A minibinder against a Stenotrophomonas DUF4879 protein

The surface that this minibinder covers on the DUF4879 domain-containing protein of Stenotrophomonas is built largely from strands and loops. It offers backbone for hydrogen bonding, a patch of aromatic and aliphatic side chains, and several charged residues.

Target sequence: MRSSLTAALLLLASPCMAGDWAPALSEFMPLESATGRLDRSAAGAATRQSVAVAYAPAPPISQVAVLAVGSTQAGGWEYMTSAGQLSTVLDHGGSVLRVVVRQIGYGGTPVASLWGTALSRDAQYDTERLCATPGGVSKDCLPGQTIVGWLYYFNLDGQHDGEFAFQNTSLNAPFNTARTSIRIR

Starting binder, 64 residues: MEVLDSKDLEFVIDIARKEFPDKEIDEVFPQKFSKNTYDVFVFFKDPDGKLSPDNVGIFEVKLQ

This is the structural model for those sequences.
Amino acid sequence: MRSSLTAALLLLASPCMAGDWAPALSEFMPLESATGRLDRSAAGAATRQSVAVAYAPAPPISQVAVLAVGSTQAGGWEYMTSAGQLSTVLDHGGSVLRVVVRQIGYGGTPVASLWGTALSRDAQYDTERLCATPGGVSKDCLPGQTIVGWLYYFNLDGQHDGEFAFQNTSLNAPFNTARTSIRIR
Amino acid sequence: MEVLDSKDLEFVIDIARKEFPDKEIDEVFPQKFSKNTYDVFVFFKDPDGKLSPDNVGIFEVKLQ
């Protein structure tokens, strides 16, 4: 006898775990706990020359997707259940509104917009690197791991519901432009 | 758009030369990481076809 109820729920939840969409399930940083990120890099000071150096393949962008939307109204982060999700399930708003985009591949011209109007580049307030590991893609990169993508964090404070969109263009052939969008309720 | 002024761009290129001294640099692409912090992608000229344009150097820098 097996737990068929659990298996049935998993089969109904989504067209399966959409590849690597959810598993960087390395915990998403809580909405208000990004302070360490804002102060994070003693190693990255330009006038101090301390740098992390790596070589990596620079593949074209194979994925952009909204990973999460977080707000004070929703009480935290809502994680999207698939890369193609058209809208949030929860209502969002309040004094804080944030969006996280997951990108796999190397791009050079990111554009985020709300209702078709480009956001200031200052709206991107933080970033995490994604690295290849034996277990898949992880945001907790270790030395020597290949960087394969990024999480981009956008500050939309003072905005309400709307259509958020992101696009980026690959640095390498075929120089494709990858796009994603979501309706934020 | 990650458009650096000429002083910042020169500084980034100088770092790239120090970090990759045995390679000829084709172009650098700063990608914003956080306020004043960038991941810099360095593309190298392929003088004899041995290095793929798919391989980049990467370093992190904070600009003032």

The binder's first strand meets the backbone of target T127, its second lies against target Y106, W150 and L171, and its third pairs with target A56. All structures and changes in binding described here come from computation, not measurement. Each design is a mutant of the parent sequence, meaning the best binder so far, and is compared with it.

The first design carries D39A, and its predicted affinity is much lower. In the parent sequence, D39 on the second strand forms a salt bridge with target R129 and a hydrogen bond to target W150. Alanine can make neither, which probably explains why the mutant has no reliable placement on the target.

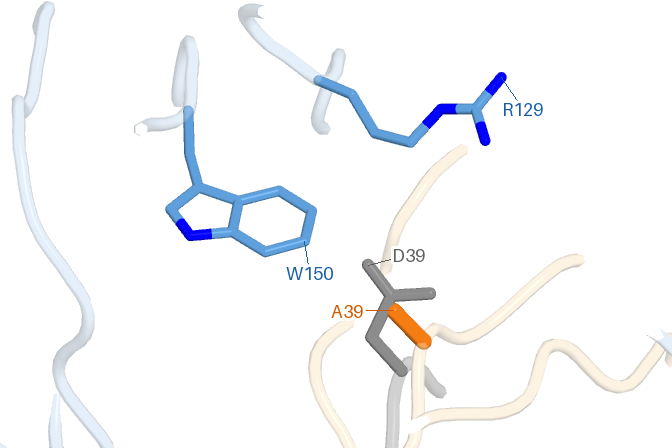
D39A beside target R129 and W150, with the old side chain in gray, the new one in orange and target residues in blue. The close-ups each come from a single predicted structure, whose polar contacts are dashed; the text follows the consensus of the predictions, so the two can differ.

With K32N, on the first strand, the modelled interface deteriorates sharply. The lysine pairs with target D122 and hydrogen-bonds to the backbone of target R121 and Q124. Asparagine is neutral and likely too short to reach these partners, and the binding geometry becomes uncertain.

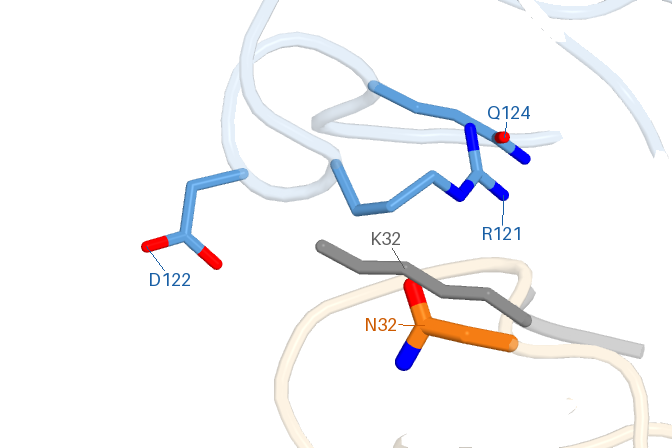
K32N superimposed on the parent's pose, with target R121, D122 and Q124.

V61T, on the third strand, underperforms in silico. V61 has no consistent contact with the target, so contacts do not explain the loss or the mutant's doubtful placement. A hydroxyl in place of a methyl group may disturb the binder's own packing.

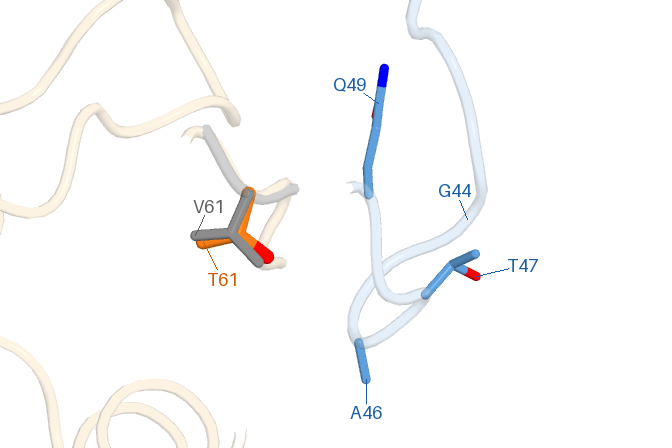
V61T with target G44, A46, T47 and Q49.

The loop mutant F20Y is expected to be a much weaker binder. F20 rests against target V53 and Y55, whereas the tyrosine variant finds no well-defined binding mode. Its added hydroxyl may be costly to bury in this largely nonpolar setting.

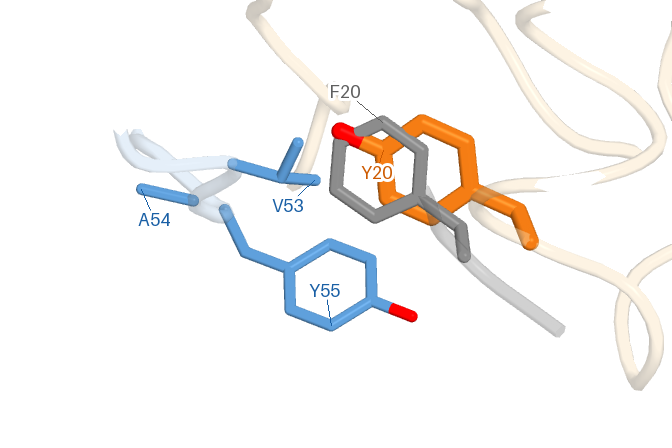
F20Y with target V53, A54 and Y55.

F41Y makes the same substitution on the second strand, and predicted affinity is far lower. F41 nestles among target Y106, W150 and L171. The mutant complex is too uncertain to interpret in detail, but this hydrophobic patch plausibly disfavors a polar tip on the ring.

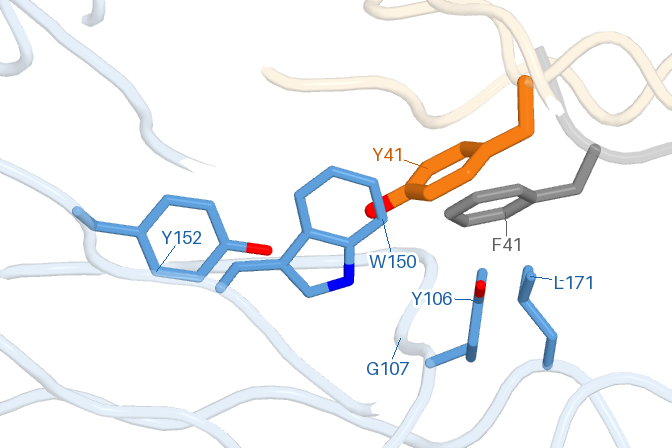
F41Y with target Y106, W150, Y152 and L171.

E60K, on the third strand, underperforms by a wide margin in silico. E60 forms a salt bridge with target R129, the arginine that binder D39 also engages. Lysine would turn attraction into repulsion, a likely reason that no dependable bound arrangement emerges.

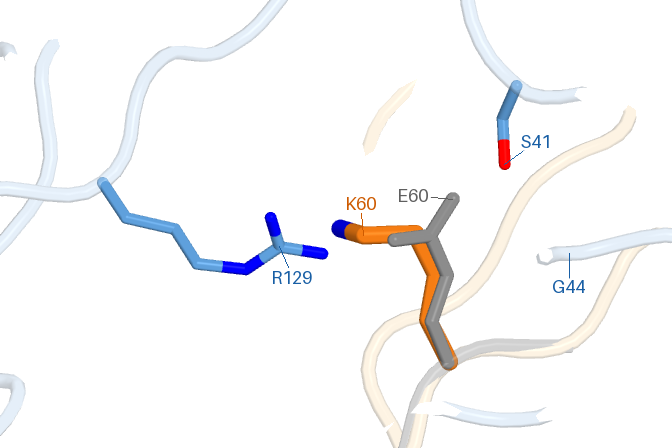
E60K overlaid on the parent's pose, with target S41, G44 and R129.

With F59V, also on the third strand, the modelled interface improves. F59 only grazes target V51 and V53, and valine keeps just a light touch on V51. Elsewhere, binder Q31 gains packing against target W150. Valine favors strand conformations and may let the binder settle more closely, although its own contacts explain little. This design becomes the parent sequence.

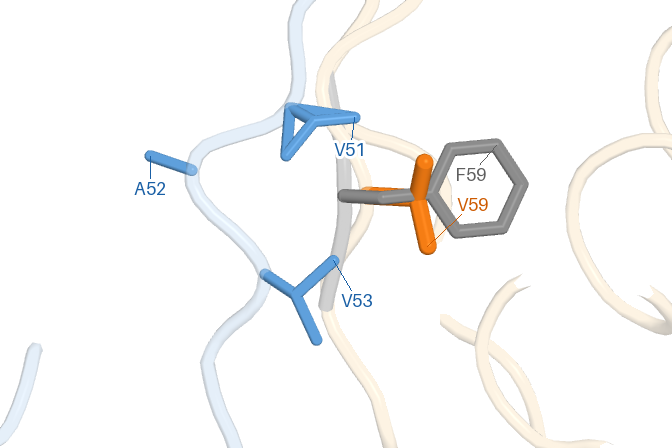
F59V with target V51, A52 and V53.

Adding S34K to the first strand gives higher predicted affinity. Serine merely brushes target Y125 and D126, while lysine forms a salt bridge with D126 and a hydrogen bond to the backbone of target T127. Its length and charge appear to suit this acidic site. Binder F33, N36 and E60 also gain packing against target E128, R40 and S50, respectively. S34K is carried forward with F59V.

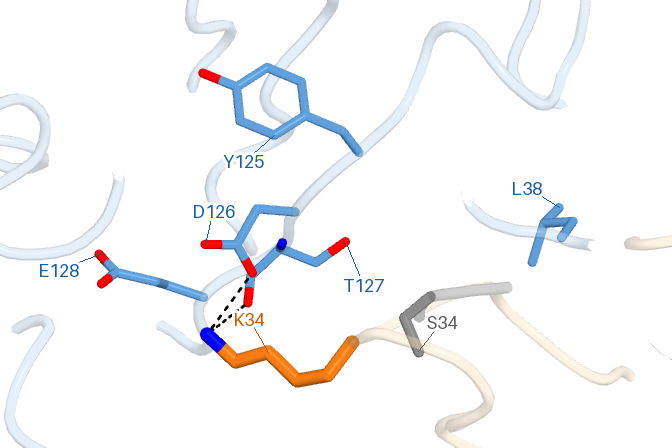
S34K with target Y125, D126, T127 and E128.

Q64F, at the binder's C terminus, leaves predicted affinity about the same. Glutamine skims the target between R40 and A46, and phenylalanine settles against target S41. Binder E60 gains a backbone hydrogen bond with target V51, but packing is lost elsewhere, including that of binder Q31 against target Y152. These changes may cancel, and the mutation is not kept.

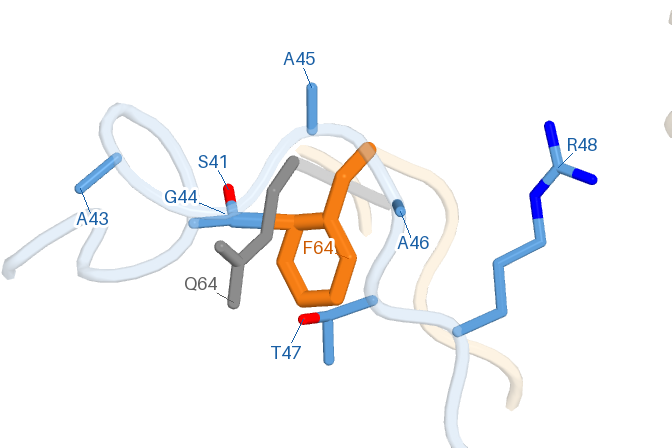
Q64F with target S41, A43, G44 and A46.

The E60R design is expected to be a far weaker binder. In the parent sequence, E60 lies against target S50 and still pairs with target R129. Arginine, like lysine before it, leaves the binder's position unresolved, suggesting that a positive charge is unwelcome here.

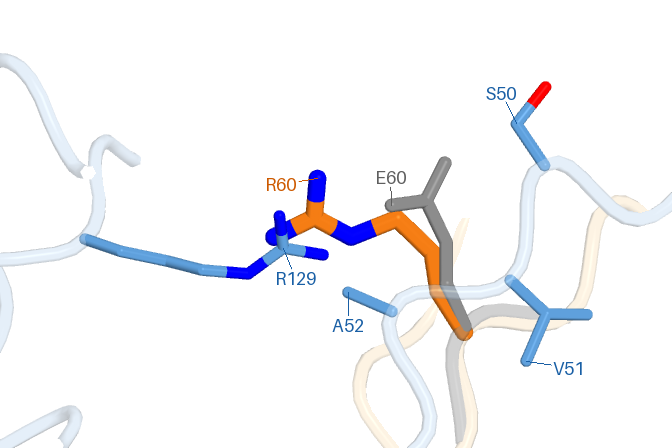
E60R placed on the parent's pose, with target S50, V51, A52 and R129.

K32E reverses a charge on the first strand, and the modelled interface deteriorates greatly. Glutamate keeps the lysine's contact with target L38 but loses its hydrogen bonds to target R121, Q124 and T127. The salt bridge from binder E2 to target R121 also disappears, and new backbone bonds from binder M1 and E60 do not compensate. Together with K32N, this suggests a need for a long, positive hydrogen-bond donor.

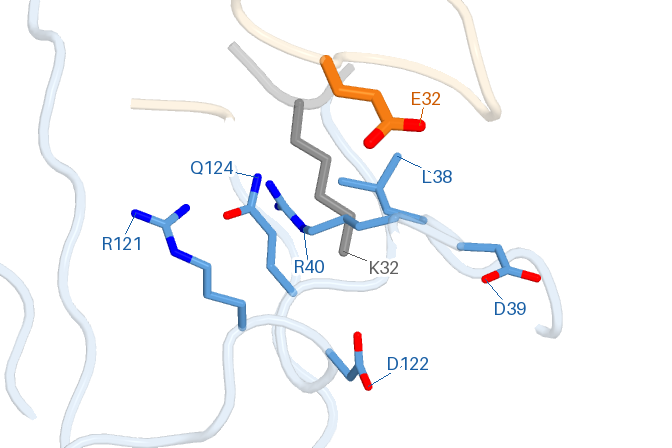
K32E with target L38, R121, D122 and Q124.

For F41L, predicted affinity is much lower. Leucine is hydrophobic, but it lacks the broad, flat ring that F41 presents to target Y106, W150 and L171, and the complex cannot be modelled with certainty. Size and shape seem to matter here as well as nonpolar character.

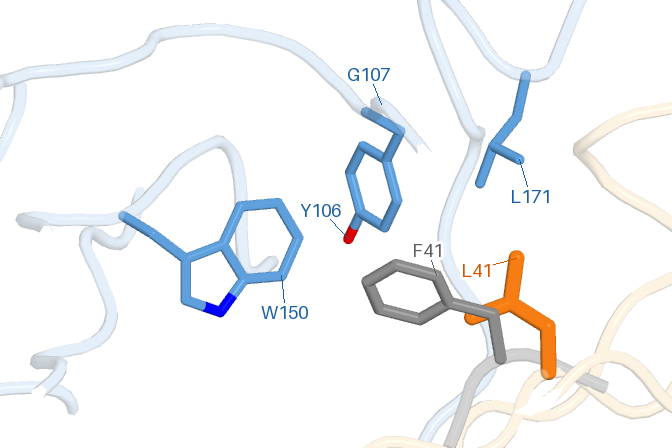
F41L superimposed on the parent's pose, with target Y106, W150 and L171.

G57M, on the third strand, heavily underperforms in silico. Glycine makes only glancing contact with target A54 and Y55, and the methionine variant has no convincing placement. There may be no room for a large side chain, or the strand may need glycine's backbone freedom.

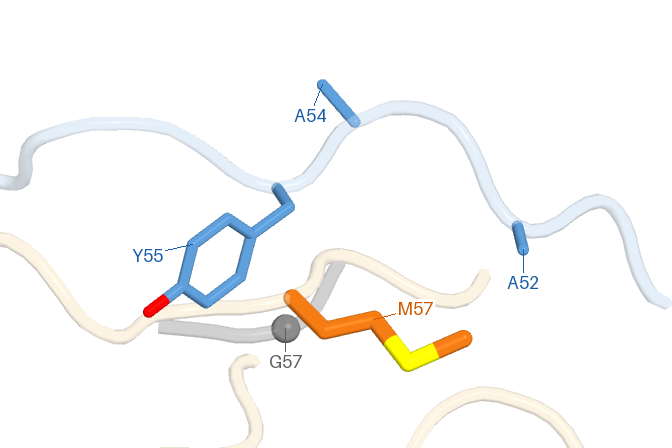
G57M with target A52, A54 and Y55.

F41Y returns, now on the F59V/S34K background, and predicted affinity is lower. This time the ring stays against target Y106, W150 and L171. Binder Q31, however, loses its hydrogen bond and packing with target Y152 and meets target G108 instead. The hydroxyl may therefore exact its cost by disturbing a neighbor.

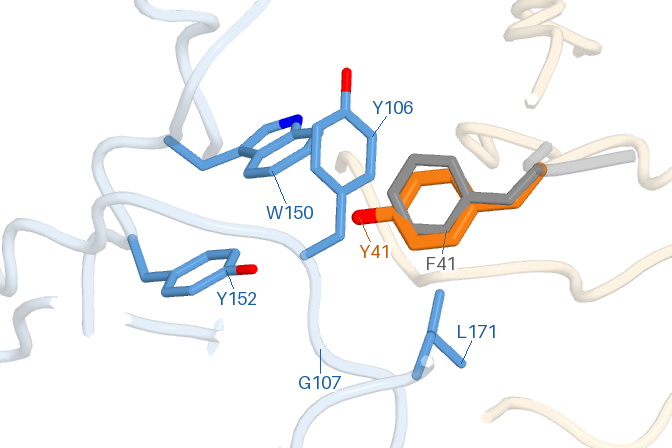
F41Y with target Y106, G107, W150, Y152 and L171.

F29H, on the first strand, outperforms the parent sequence in silico. Phenylalanine presses against target L171, which the smaller, more polar histidine scarcely reaches. Binder N55 gains packing with target Y55 and P57, binder I15 shifts from target Q49 to S50, and binder N36 and E60 lose packing with target R40 and S50. The local contact does not explain the gain, which may reflect this wider adjustment. F29H joins the parent sequence.

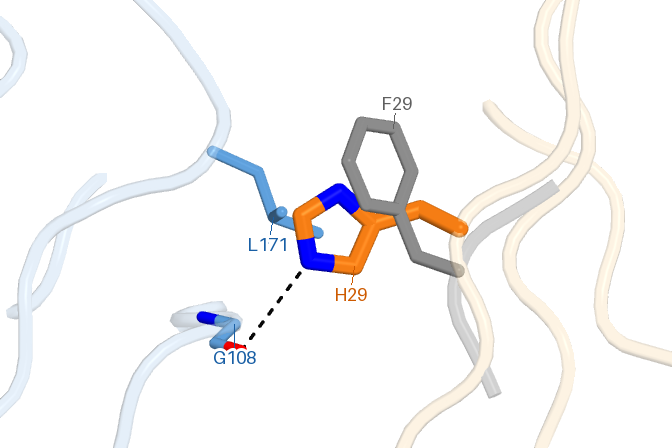
F29H with target G108 and L171.

V56K, on the third strand, is expected to be a weaker binder. Lysine preserves the backbone hydrogen bond with target A56 and the contact with target A58, but gives up valine's packing against target Y106. Nearby, binder D54 loses its backbone bond with target A58. A compact, branched side chain appears to seat this end of the strand better.

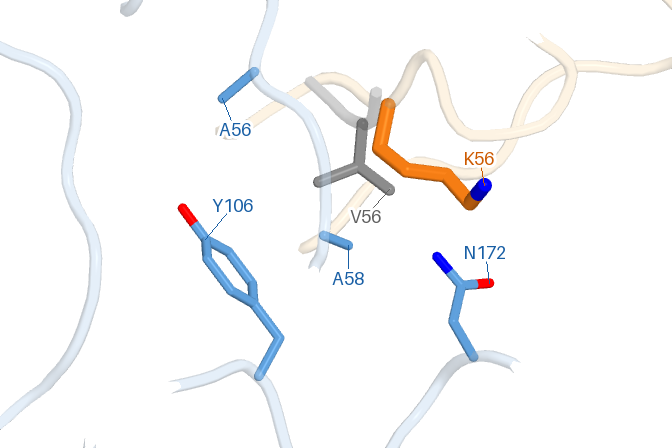
V56K with target A56, A58, Y106 and N172.

The modelled interface deteriorates severely with F33R, on the first strand. F33 lies across target T127, E128 and R129. Arginine retains the backbone pairing with T127 but packs only against R129, bringing like charges together. Binder K34 loses its bonds to target D126 and T127, and binder D39 its hydrogen bond to target W150, so the repulsion may unsettle the surrounding network.

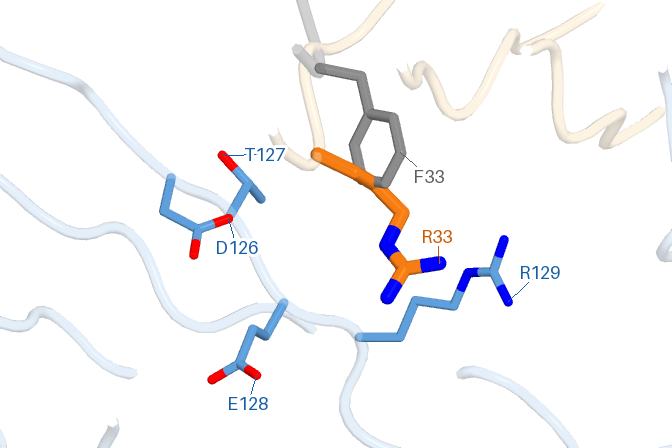
F33R with target D126, T127, E128 and R129.

E2D, in the binder's N-terminal loop, performs much like the parent sequence in silico. Aspartate maintains the salt bridge with target R121, suggesting that either acid can serve. Farther away, binder E19 moves from target A52 to V53, while binder I58 loses its backbone bond and packing with V53. The parent sequence keeps E2.

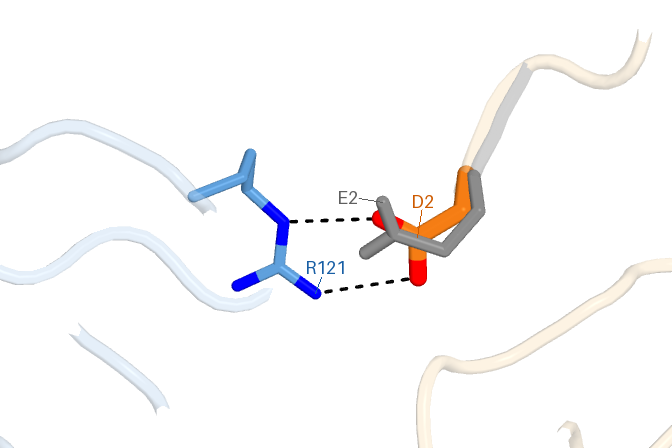
E2D with target R121.

The best design overall is F29H/S34K/F59V. Its predicted affinity is much higher than that of the starting binder, and its interface is modelled with confidence.

Final sequence: MEVLDSKDLEFVIDIARKEFPDKEIDEVHPQKFKKNTYDVFVFFKDPDGKLSPDNVGIVEVKLQ

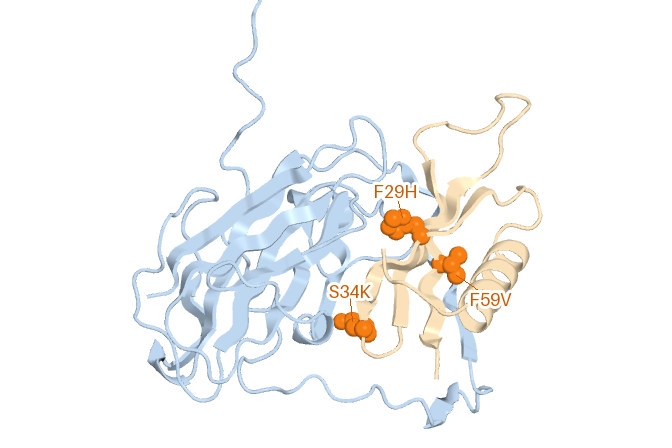
The final complex, with the target in pale blue, the binder in pale orange and the side chains of F29H/S34K/F59V as orange spheres.

Against this target, the predictions favor a binder whose third strand and adjoining loop pair with the target backbone from Q49 to A58, while its first strand pairs with target T127. Around target R129 they favor acids at binder positions 39 and 60 and phenylalanine at 33. Binder position 41 does best with phenylalanine against target Y106, W150 and L171. Lysine suits binder position 32, where it reaches the backbone of target R121 and Q124, and position 34, where it meets target D126. Either acid at binder position 2 serves target R121.

Elsewhere on the binder, the predictions prefer valine at 56, 59 and 61, glycine at 57, and histidine over phenylalanine at 29. They disfavor positive charge at 33, 56 or 60, loss of the acid at 39, asparagine or glutamate at 32, bulk at 57, leucine at 41, and an added hydroxyl at 20, 41 or 61.